# Fitting an antibody to a charged and oily site on a DUF222 protein

This site on a Streptomyces DUF222 domain-containing protein mixes arginines and carboxylates with leucines and a tyrosine, spread over helices and loops. An antibody Fv must cover the oily patches without stranding the charges beside them. Nothing here is measured in a lab: the structures and the effect of every change are computed predictions.

Target sequence: MDTLLRLDDAYTAIEVAQRLEPAAVSALGRERRARHLITVARARALTRERALAERALLDAERLAPEEVRRPAVTQLVGEFMELASSPSAGLTALAGRCGLRS

Starting Fv: VH: EVQLVESGGGLVKPGGSLRLSCAASGFTFSTYWMHWVRQAPGKGLEWVSSISTDGDDIYYADSVKGRFTISRDNSGNSLFLQMNSLRVEDTAVYYCAREIINYPGGRIIEKMDNWGQGTLVTVSS VL: QSVLTQTPSASGTPGQRVTISCSGSRSALGYKGLYWFQQFPGAAPQLLIYRGDKRASGVPARFSGSKSDTSASLAISGLRSEDEAHYYCAAWDVKTYRWVFGGGTKVTVL

Backbone model:
């Protein structure tokens, strides 16, 4: 499965995230909030904002660890690890928690 | 009137250093990604480095990584490129370019619409 | 090596349609917008097309772009002598985290 978002999907995800009120986000269940953050992470990677993408993934794990361990998301974490020349300690730890070597 | 004006080019010996500047005016500098792109005489365009709006994301071409450092001063509307350990193959006209990815609170655009006129760096014995 | 491959030259007589191609990896062309730049001798590049098919402000409608996941085209209809220039495609490669530029296409008006 291709884990990278297409350009239009990435732009839509960022625009939705920018318009959501904090209260509306808080009203979602923790799994749905985590899925939103994962989509934001994919979108930020496509807009070259790797630091924000990594933070979004770590925040998604904090909210719903099971959502981040899904195969599609662990593939995304692996893609981030492969693309990083010097992966952060946080991303490296997340990859370890997802069962990835590197 | 959007303007990008590069300066700091000149003649330098291999192993030397130069610092390029790009002065920006006529737009909100802090909302733009900034890029350095170079062009050797008679050759095509080659990307050098990019920096995000707030400086949190910085990227370099493999050919310059470890030798060049991009930075920006948003309060002074300026972009910089510190070039160390210069080589003959770094000889080029160096352009700065701006890129908007989104407007604050608005649509995602992704448009690289303005370039400066360039500053020449010559690395020669 | 992540690169964009351009046709190195193209030519036509005034009034003709000229098409320039740009090919590359899915990671360069399939997920991000693509730029076309026009460069006259001795001048800085100027934006022609962004996001694969959108004309920059002031660019005549005779310039048009299209893009697939691994290729892009710039078409110049109604070719004019002032269109004689170098044309470059450029994209961000989301896998390697670098800008990639095509080698350029010299358009000659006969």
């Amino acid at each position: 499965m291709d884990t990278l978002l297409r350009l239009d999907d990435a732009y839509t995800a960022i625009e939705v995230a920018q318009r959501l009120e904090p209260a509306a986000v808080s009203a979602l269940g923790r799994e749905r909030r985590a899925r939103h953050l994962i989509t934001v992470a994919r979108a930020r990677a496509l807009t070259r904002e790797r630091a924000l993408a990594e933070r979004a993934l770590l925040d998604a794990e904090r909210l719903a660890p099971e959502e981040v361990r899904r195969p599609a998301v662990t593939q995304l974490v692996g893609e981030f690890m492969e693309l990083a020349s010097s992966p952060s300690a946080g991303l490296t730890a997340l990859a370890g928690r997802c069962g990835l070597r590197s | 009137e959007v303007q990008l004006v590069e300066s700091g080019g000149g003649l330098v010996k291999p192993g030397g250093s130069l610092r390029l500047s790009c002065a920006a005016s006529g737009f909100t500098f802090s909302t733009y990604w900034m890029h350095w792109v170079r062009q050797a005489p008679g050759k095509g365009l080659e990307w050098v480095s990019s920096i995000s709006t707030d400086g949190d994301d910085i990227y370099y071409a493999d050919s310059v990584k470890g030798r060049f450092t991009i930075s920006r001063d948003n309060s002074g509307n300026s972009l910089f490129l510190q070039m160390n350990s210069l080589r003959v193959e770094d000889t080029a006209v160096y352009y700065c370019a701006r890129e908007i990815i989104n407007y604050p609170g608005g649509r995602i655009i992704e448009k690289m619409d303005n370039w400066g006129q360039g500053t020449l760096v010559t690395v020669s014995s | 090596q992540s690169v964009l491959t351009q046709t190195p030259s193209a030519s036509g007589t005034p009034g003709q349609r000229v098409t320039i191609s740009c090919s590359g990896s899915r990671s360069a062309l399939g997920y991000k917008g693509l730029y076309w730049f026009q460069q006259f001798p001795g001048a800085a590049p100027q934006l022609l097309i962004y996001r694969g098919d959108k004309r920059a402000s002031g660019v005549p409608a005779r310039f048009s772009g299209s893009k697939s996941d691994t290729s892009a085209s710039l078409a110049i209809s109604g070719l004019r002598s002032e269109d004689e220039a170098h044309y470059y495609c450029a994209a961000w490669d989301v896998k390697t985290y670098r800008w990639v530029f095509g080698g350029g296409t010299k358009v000659t008006v006969l």

Numbering runs sequentially along each chain. Antibody residues are labeled heavy or light, and unlabeled residues belong to the target.

## The Arg48 loop and the Tyr11 helix

The first mutant changes heavy Ile101 to Leu and light Lys32 to Gly. The isoleucine grazes Thr47 and Arg48, while the lysine lies against Leu46, hydrogen-bonds to its backbone and sits near Arg48. The mutant ranks higher than the start and becomes the current lead. The leucine packs on Arg48 and the glycine just brushes Leu7, though heavy Asp56 loses its salt bridge to Arg55. Better packing or relief of charge repulsion could each explain the gain.

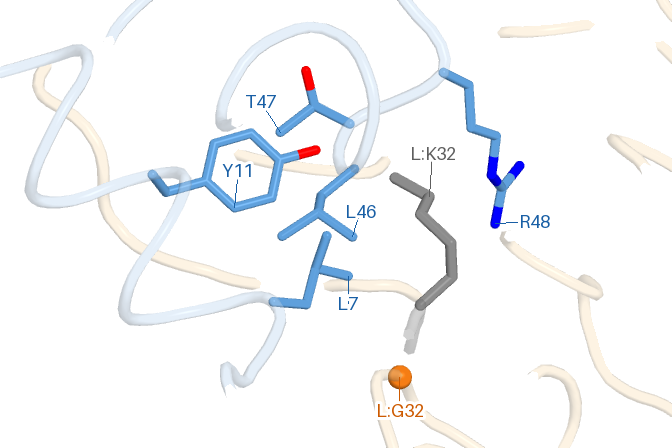
Light Lys32 to Gly near Leu46 and Arg48, with the old side chain gray, the new one orange and target residues blue. In every panel, a dashed line is a polar contact in that particular model; the text follows the consensus of the predictions, so the two can differ.

Next come heavy His35 to Pro and heavy Leu101 to Glu, replacing a faint contact and a packing contact with Arg48. This mutant scores far below the current lead, and no reliable pose emerges. Proline may distort the strand supporting CDR-H1, or glutamate may suit a packing position poorly.

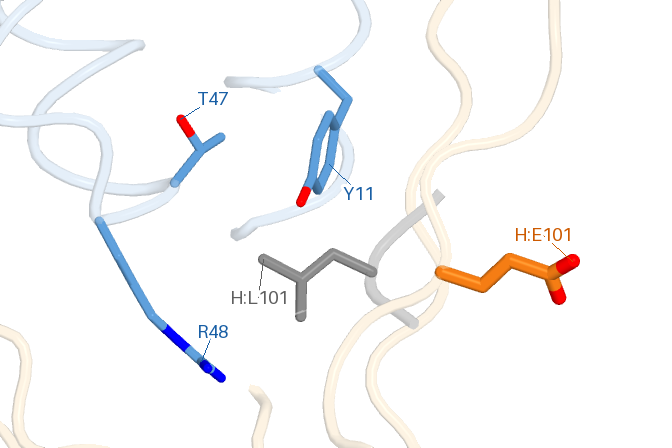
Heavy Leu101 to Glu, laid onto the earlier pose, with Tyr11, Thr47 and Arg48.

Heavy Ile108 to Val is paired with light Trp99 to Phe. The old residues rest on Tyr11 and Arg48, respectively. The pair is predicted to stabilize the complex and is kept. Valine contacts Leu7, Asp8 and Tyr11, heavy Asn102 gains a hydrogen bond to Tyr11, and phenylalanine scarcely reaches Arg48. Smaller side chains may let CDR-H3 settle against the helix.

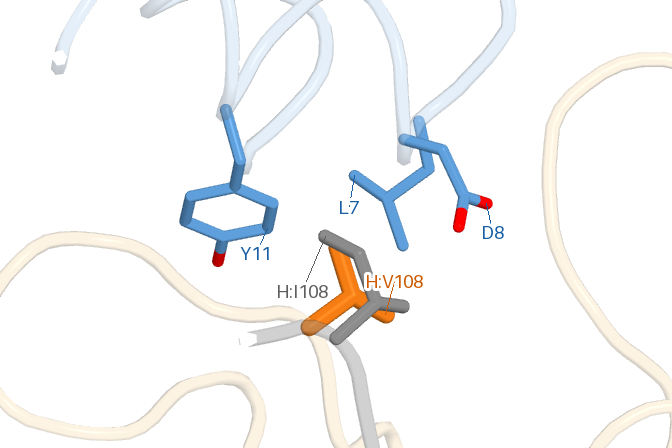
Heavy Ile108 to Val beside Leu7, Asp8 and Tyr11.

Heavy Tyr103 to Arg alters a CDR-H3 residue with no consistent target contact. It ranks higher and is carried forward. The arginine finds no stable partner either, and heavy Asn102 loses its hydrogen bond, so the contacts do not explain the gain.

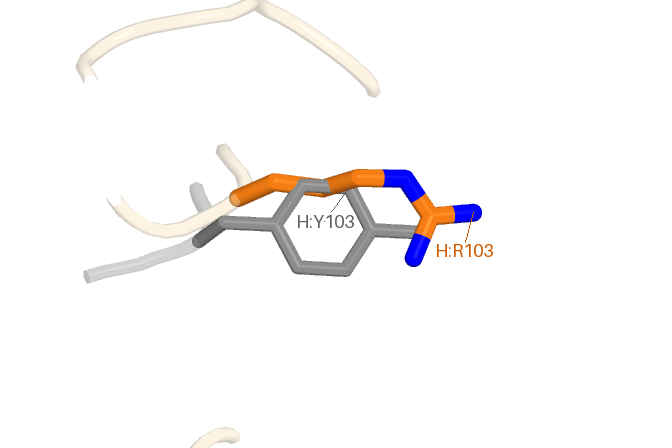
Heavy Tyr103 to Arg, with no target residue close enough to draw.

## CDR-H2 and the light-chain loops

Heavy Asp56, which only skims Ala51, changes to Leu. The mutant ranks level with the current lead and is set aside. Leucine skims Ala51 too, suggesting that this position is peripheral.

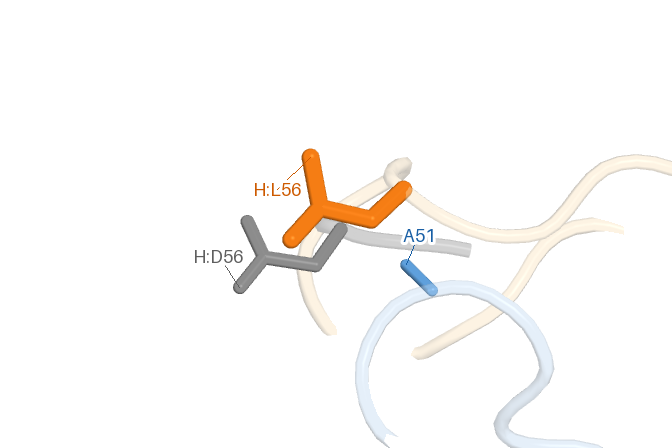
Heavy Asp56 to Leu next to Ala51.

Light Gly30 to Tyr comes with light Tyr97 to Gln. The glycine's backbone hydrogen-bonds to Arg6, while the tyrosine bonds to the Ala45 backbone and lies against Arg50, Phe80 and Leu83. The mutant ranks far lower, and its placement on the target is uncertain. Losing the ring from a largely oily patch is a plausible cause, as is crowding in CDR-L1.

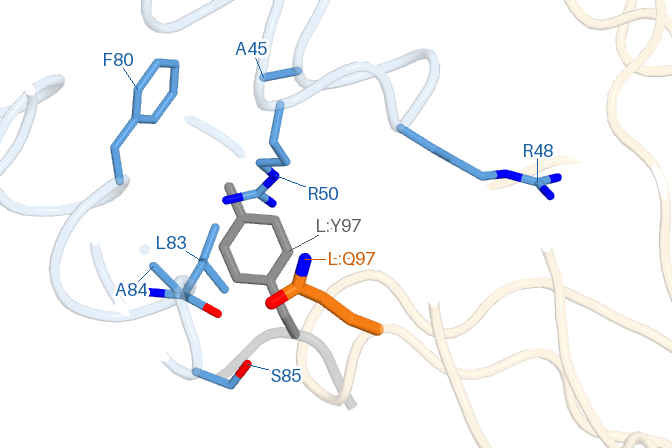
Light Tyr97 to Gln among Ala45, Arg50, Phe80 and Leu83.

Another mutant combines heavy Asp57 to Glu with heavy Glu110 to Phe. The aspartate packs on Glu49 and hydrogen-bonds to the backbone of Arg50 and Ala51, and the glutamate rests on Leu7. It scores below the current lead. The pose shifts: heavy Glu57 forms a salt bridge with Arg50, the phenylalanine meets Tyr11 and Thr47, and heavy Tyr59 loses its bond to the Arg48 backbone. The new contacts apparently do not replace the old backbone recognition.

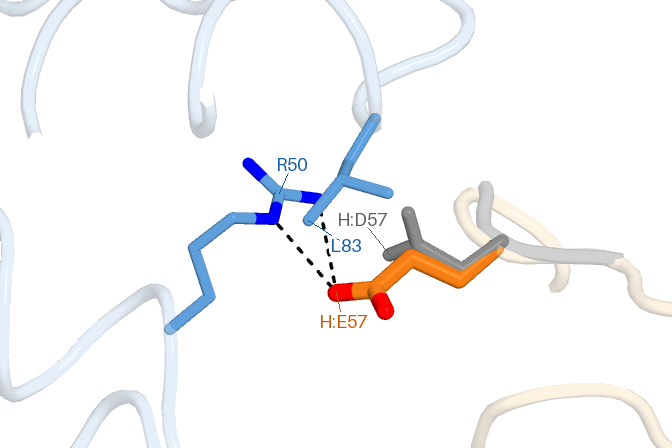
Heavy Asp57 to Glu near Arg50 and Leu83, with the old binder laid onto the new pose.

Light Tyr31 to Gly is tested alone. The tyrosine packs on Leu5 and Leu46 and shares a backbone hydrogen bond with Leu7. The change is predicted to destabilize the complex greatly. Glycine hardly contacts Leu7, and heavy Val108 and heavy Glu110 lose packing on Asp8 and Leu7. The ring probably anchors CDR-L1 among the leucines and helps position CDR-H3.

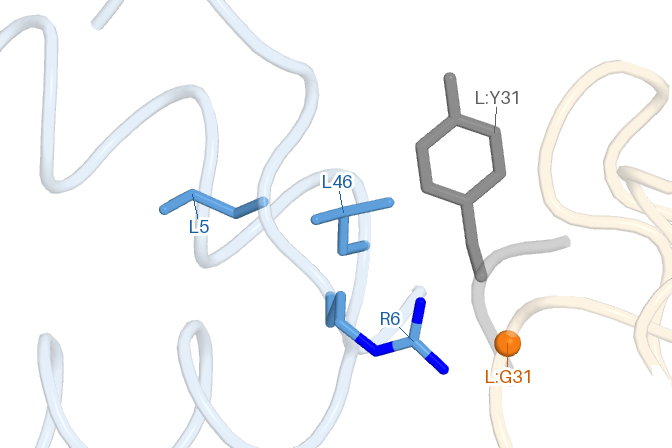
Light Tyr31 to Gly with Leu5, Arg6 and Leu46.

## Loop shape along the helix and the rim

Heavy Thr53 to Pro accompanies heavy Asn102 to Gly. The threonine makes no lasting target contact, and the asparagine leans on Tyr11. This mutant scores above the current lead and replaces it. Proline stays clear of the target and glycine only grazes Tyr11, but heavy Arg103 now packs on Tyr11, hydrogen-bonds to Thr12 and forms a salt bridge with Glu15. Glycine may free the arginine to reach the helix, although proline could contribute by stiffening CDR-H2.

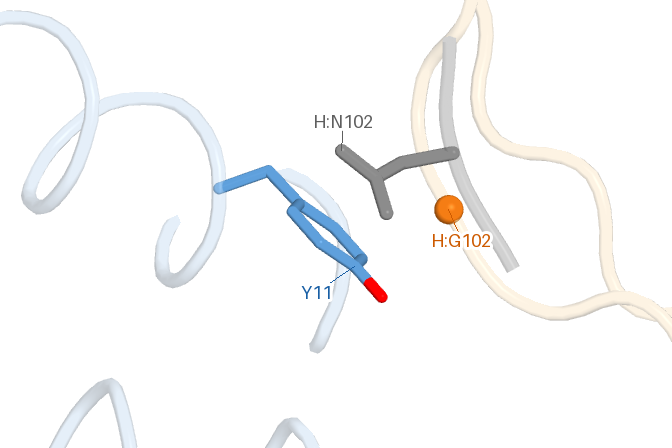
Heavy Asn102 to Gly beside Tyr11.

Light Gly32, in slight contact with Leu7, changes to Ile. The result ranks far lower. Isoleucine does pack on Leu7, but light Tyr31 loses Leu5 and light Tyr97 loses Phe80. Since the earlier gain also removed a side chain here, bulk probably displaces neighboring contacts.

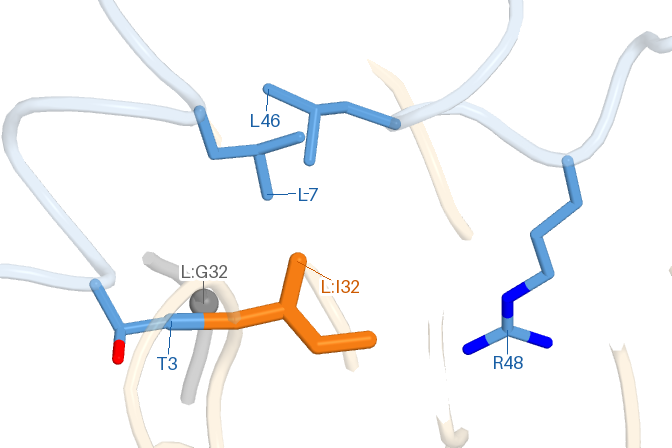
Light Gly32 to Ile among Thr3, Leu7, Leu46 and Arg48.

Heavy Asp56 to Leu is tried again, with the aspartate still at the fringe of Ala51. It scores about even with the current lead and is not kept. Leucine again adds no real packing.

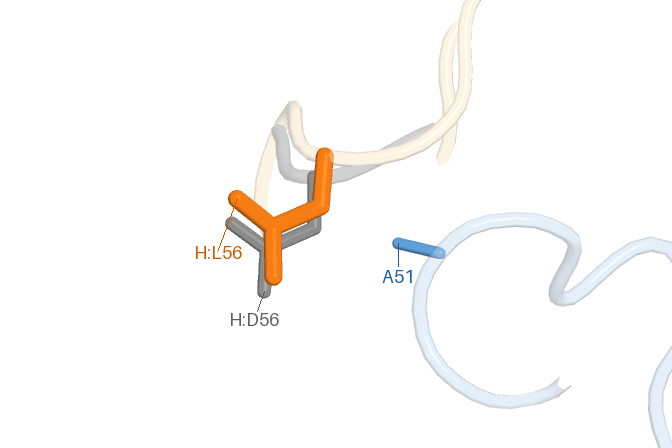
Heavy Asp56 to Leu in the current lead, near Ala51.

## Around Arg48 and the nearby leucines

Heavy Tyr59 to Ser and heavy Glu99 to Asp shorten two partners of Arg48, one bonded to its backbone and the other paired with its charge. The mutant scores far below the current lead, without a dependable pose. Either shorter side chain may fail to span the gap, even though aspartate keeps the charge.

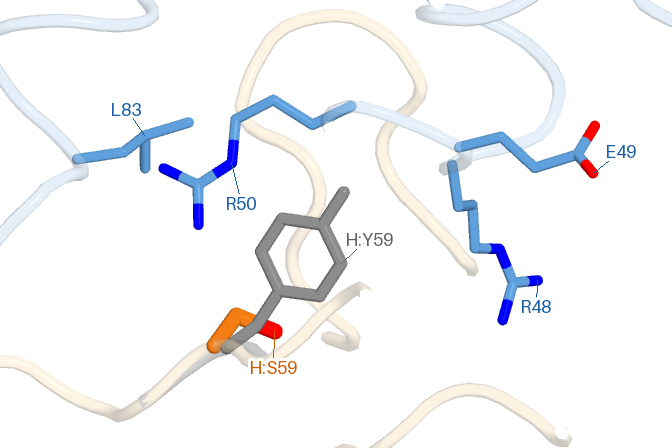
Heavy Tyr59 to Ser, laid onto the earlier pose, with Arg48, Glu49 and Arg50.

Heavy Glu110 to Asn is combined with light Phe99 to His. In the current lead, the glutamate forms a salt bridge with Arg48, which the phenylalanine barely meets. A large destabilization of the complex is predicted. Asparagine rests on Leu7, histidine remains marginal, and heavy Arg103 loses its contacts with Tyr11, Thr12 and Glu15. Removing the charge may loosen CDR-H3, though histidine could share the blame.

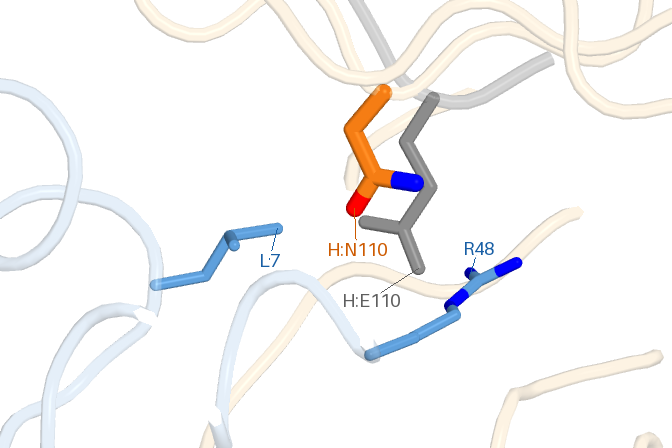
Heavy Glu110 to Asn with Leu7 and Arg48.

Heavy Glu110 to Trp replaces the same salt-bridging residue, alongside light Gly30 to Tyr at a faint contact with Arg6. This mutant ranks far lower than the current lead. The pose moves, tryptophan packs on Leu7, tyrosine gains nothing at Arg6, and heavy Arg103 again leaves the helix. Every replacement of heavy Glu110 fares poorly, which suggests the acid matters, but none is tested alone.

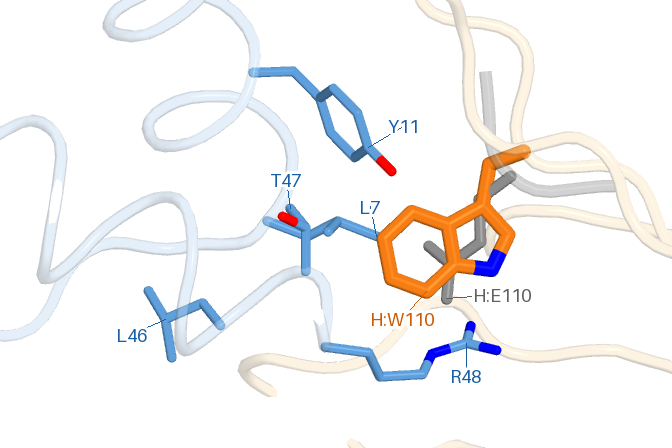
Heavy Glu110 to Trp near Leu7, Tyr11 and Arg48, with the old binder laid onto the new pose.

Heavy Gly102 to Leu comes with light Tyr31 to Lys. The glycine brushes Tyr11, while the tyrosine covers Leu4 and Leu5 and bonds backbone to backbone with Leu7. The pair scores far below the current lead. Leucine packs on Tyr11, and lysine keeps the Leu7 bond while reaching Asp2 and Leu4. However, heavy Arg103 loses Thr12 and Glu15, and light Tyr97 loses Phe80. Both a crowded CDR-H3 and the missing ring fit the earlier results.

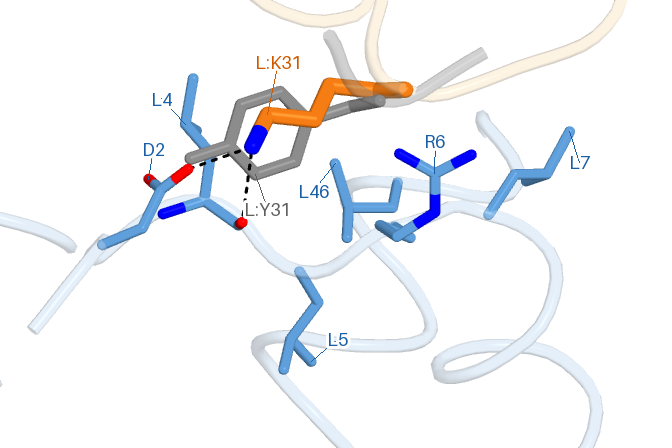
Light Tyr31 to Lys with Asp2, Leu4, Leu5 and Leu7.

Light Val94 to Thr and light Phe99 to Tyr add hydroxyls where valine packs on Leu46 and phenylalanine skirts Arg48. The mutant is predicted to stabilize the complex and becomes the current lead. Threonine keeps the Leu46 contact, and the new tyrosine hydrogen-bonds to Arg48. Light Tyr31 trades Leu4 and Leu5 for packing on Leu7 and hydrogen bonds to Arg48 and the Leu46 backbone, while heavy Arg103 loses Thr12. Fuller hydrogen bonding around Arg48 is the likely benefit, though neither change is isolated.

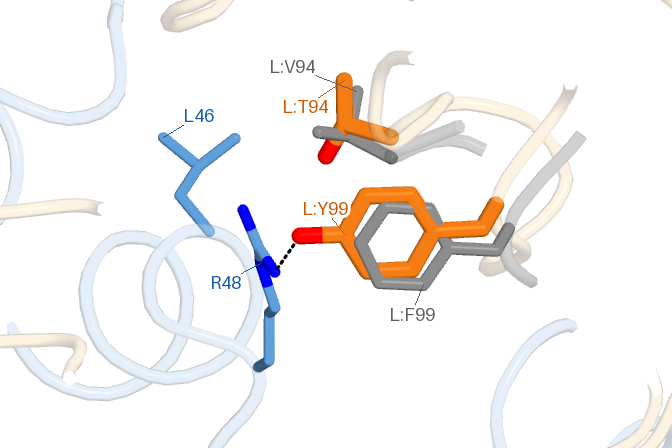
Light Val94 to Thr and light Phe99 to Tyr with Leu46 and Arg48.

## What the site asks of a binder

That mutant is the best overall, ranking far higher than the start with a confidently predicted interface. It carries heavy Pro53, Leu101, Gly102, Arg103 and Val108, and light Gly32, Thr94 and Tyr99.

Final Fv: VH: EVQLVESGGGLVKPGGSLRLSCAASGFTFSTYWMHWVRQAPGKGLEWVSSISPDGDDIYYADSVKGRFTISRDNSGNSLFLQMNSLRVEDTAVYYCAREILGRPGGRVIEKMDNWGQGTLVTVSS VL: QSVLTQTPSASGTPGQRVTISCSGSRSALGYGGLYWFQQFPGAAPQLLIYRGDKRASGVPARFSGSKSDTSASLAISGLRSEDEAHYYCAAWDTKTYRYVFGGGTKVTVL

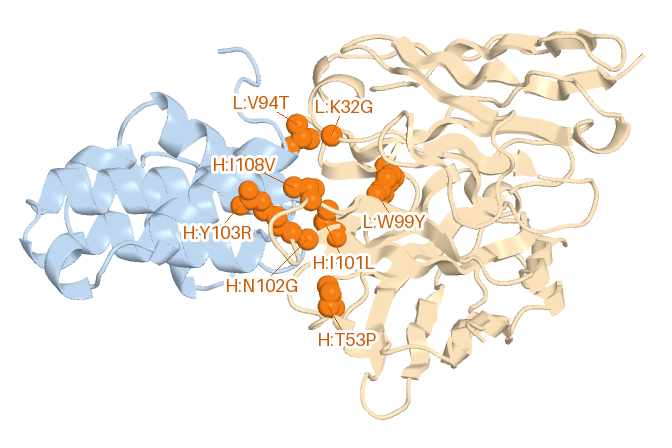
The final complex, with the target pale blue, the binder pale orange and side chains that differ from the start as orange spheres.

The predictions favor enclosing Arg48. Heavy Glu99 and Glu110 balance its charge, heavy Trp33, heavy Leu101 and light Trp92 pack against it, and light Tyr31 and Tyr99 supply hydrogen bonds. Heavy Tyr59 and Asp57 hold the backbone from Arg48 to Ala51.

On the Tyr11 helix, the models favor compact heavy Val108 and flexible heavy Gly102, with heavy Arg103 reaching Glu15. Light Arg51 and Asp69 pair with Asp8 and Arg6. Aromatic rings suit the oily patches, with light Tyr31 at Leu7 and Leu46 and light Tyr97 at Leu83. Heavy position 56 accepts Asp or Leu equally.

The clearest things to avoid, since each is tested alone, are stripping the ring from light Tyr31 and adding bulk at light Gly32. Paired changes also warn against shortening or neutralizing the partners of Arg48, and against enlarging light Gly30 or heavy Gly102.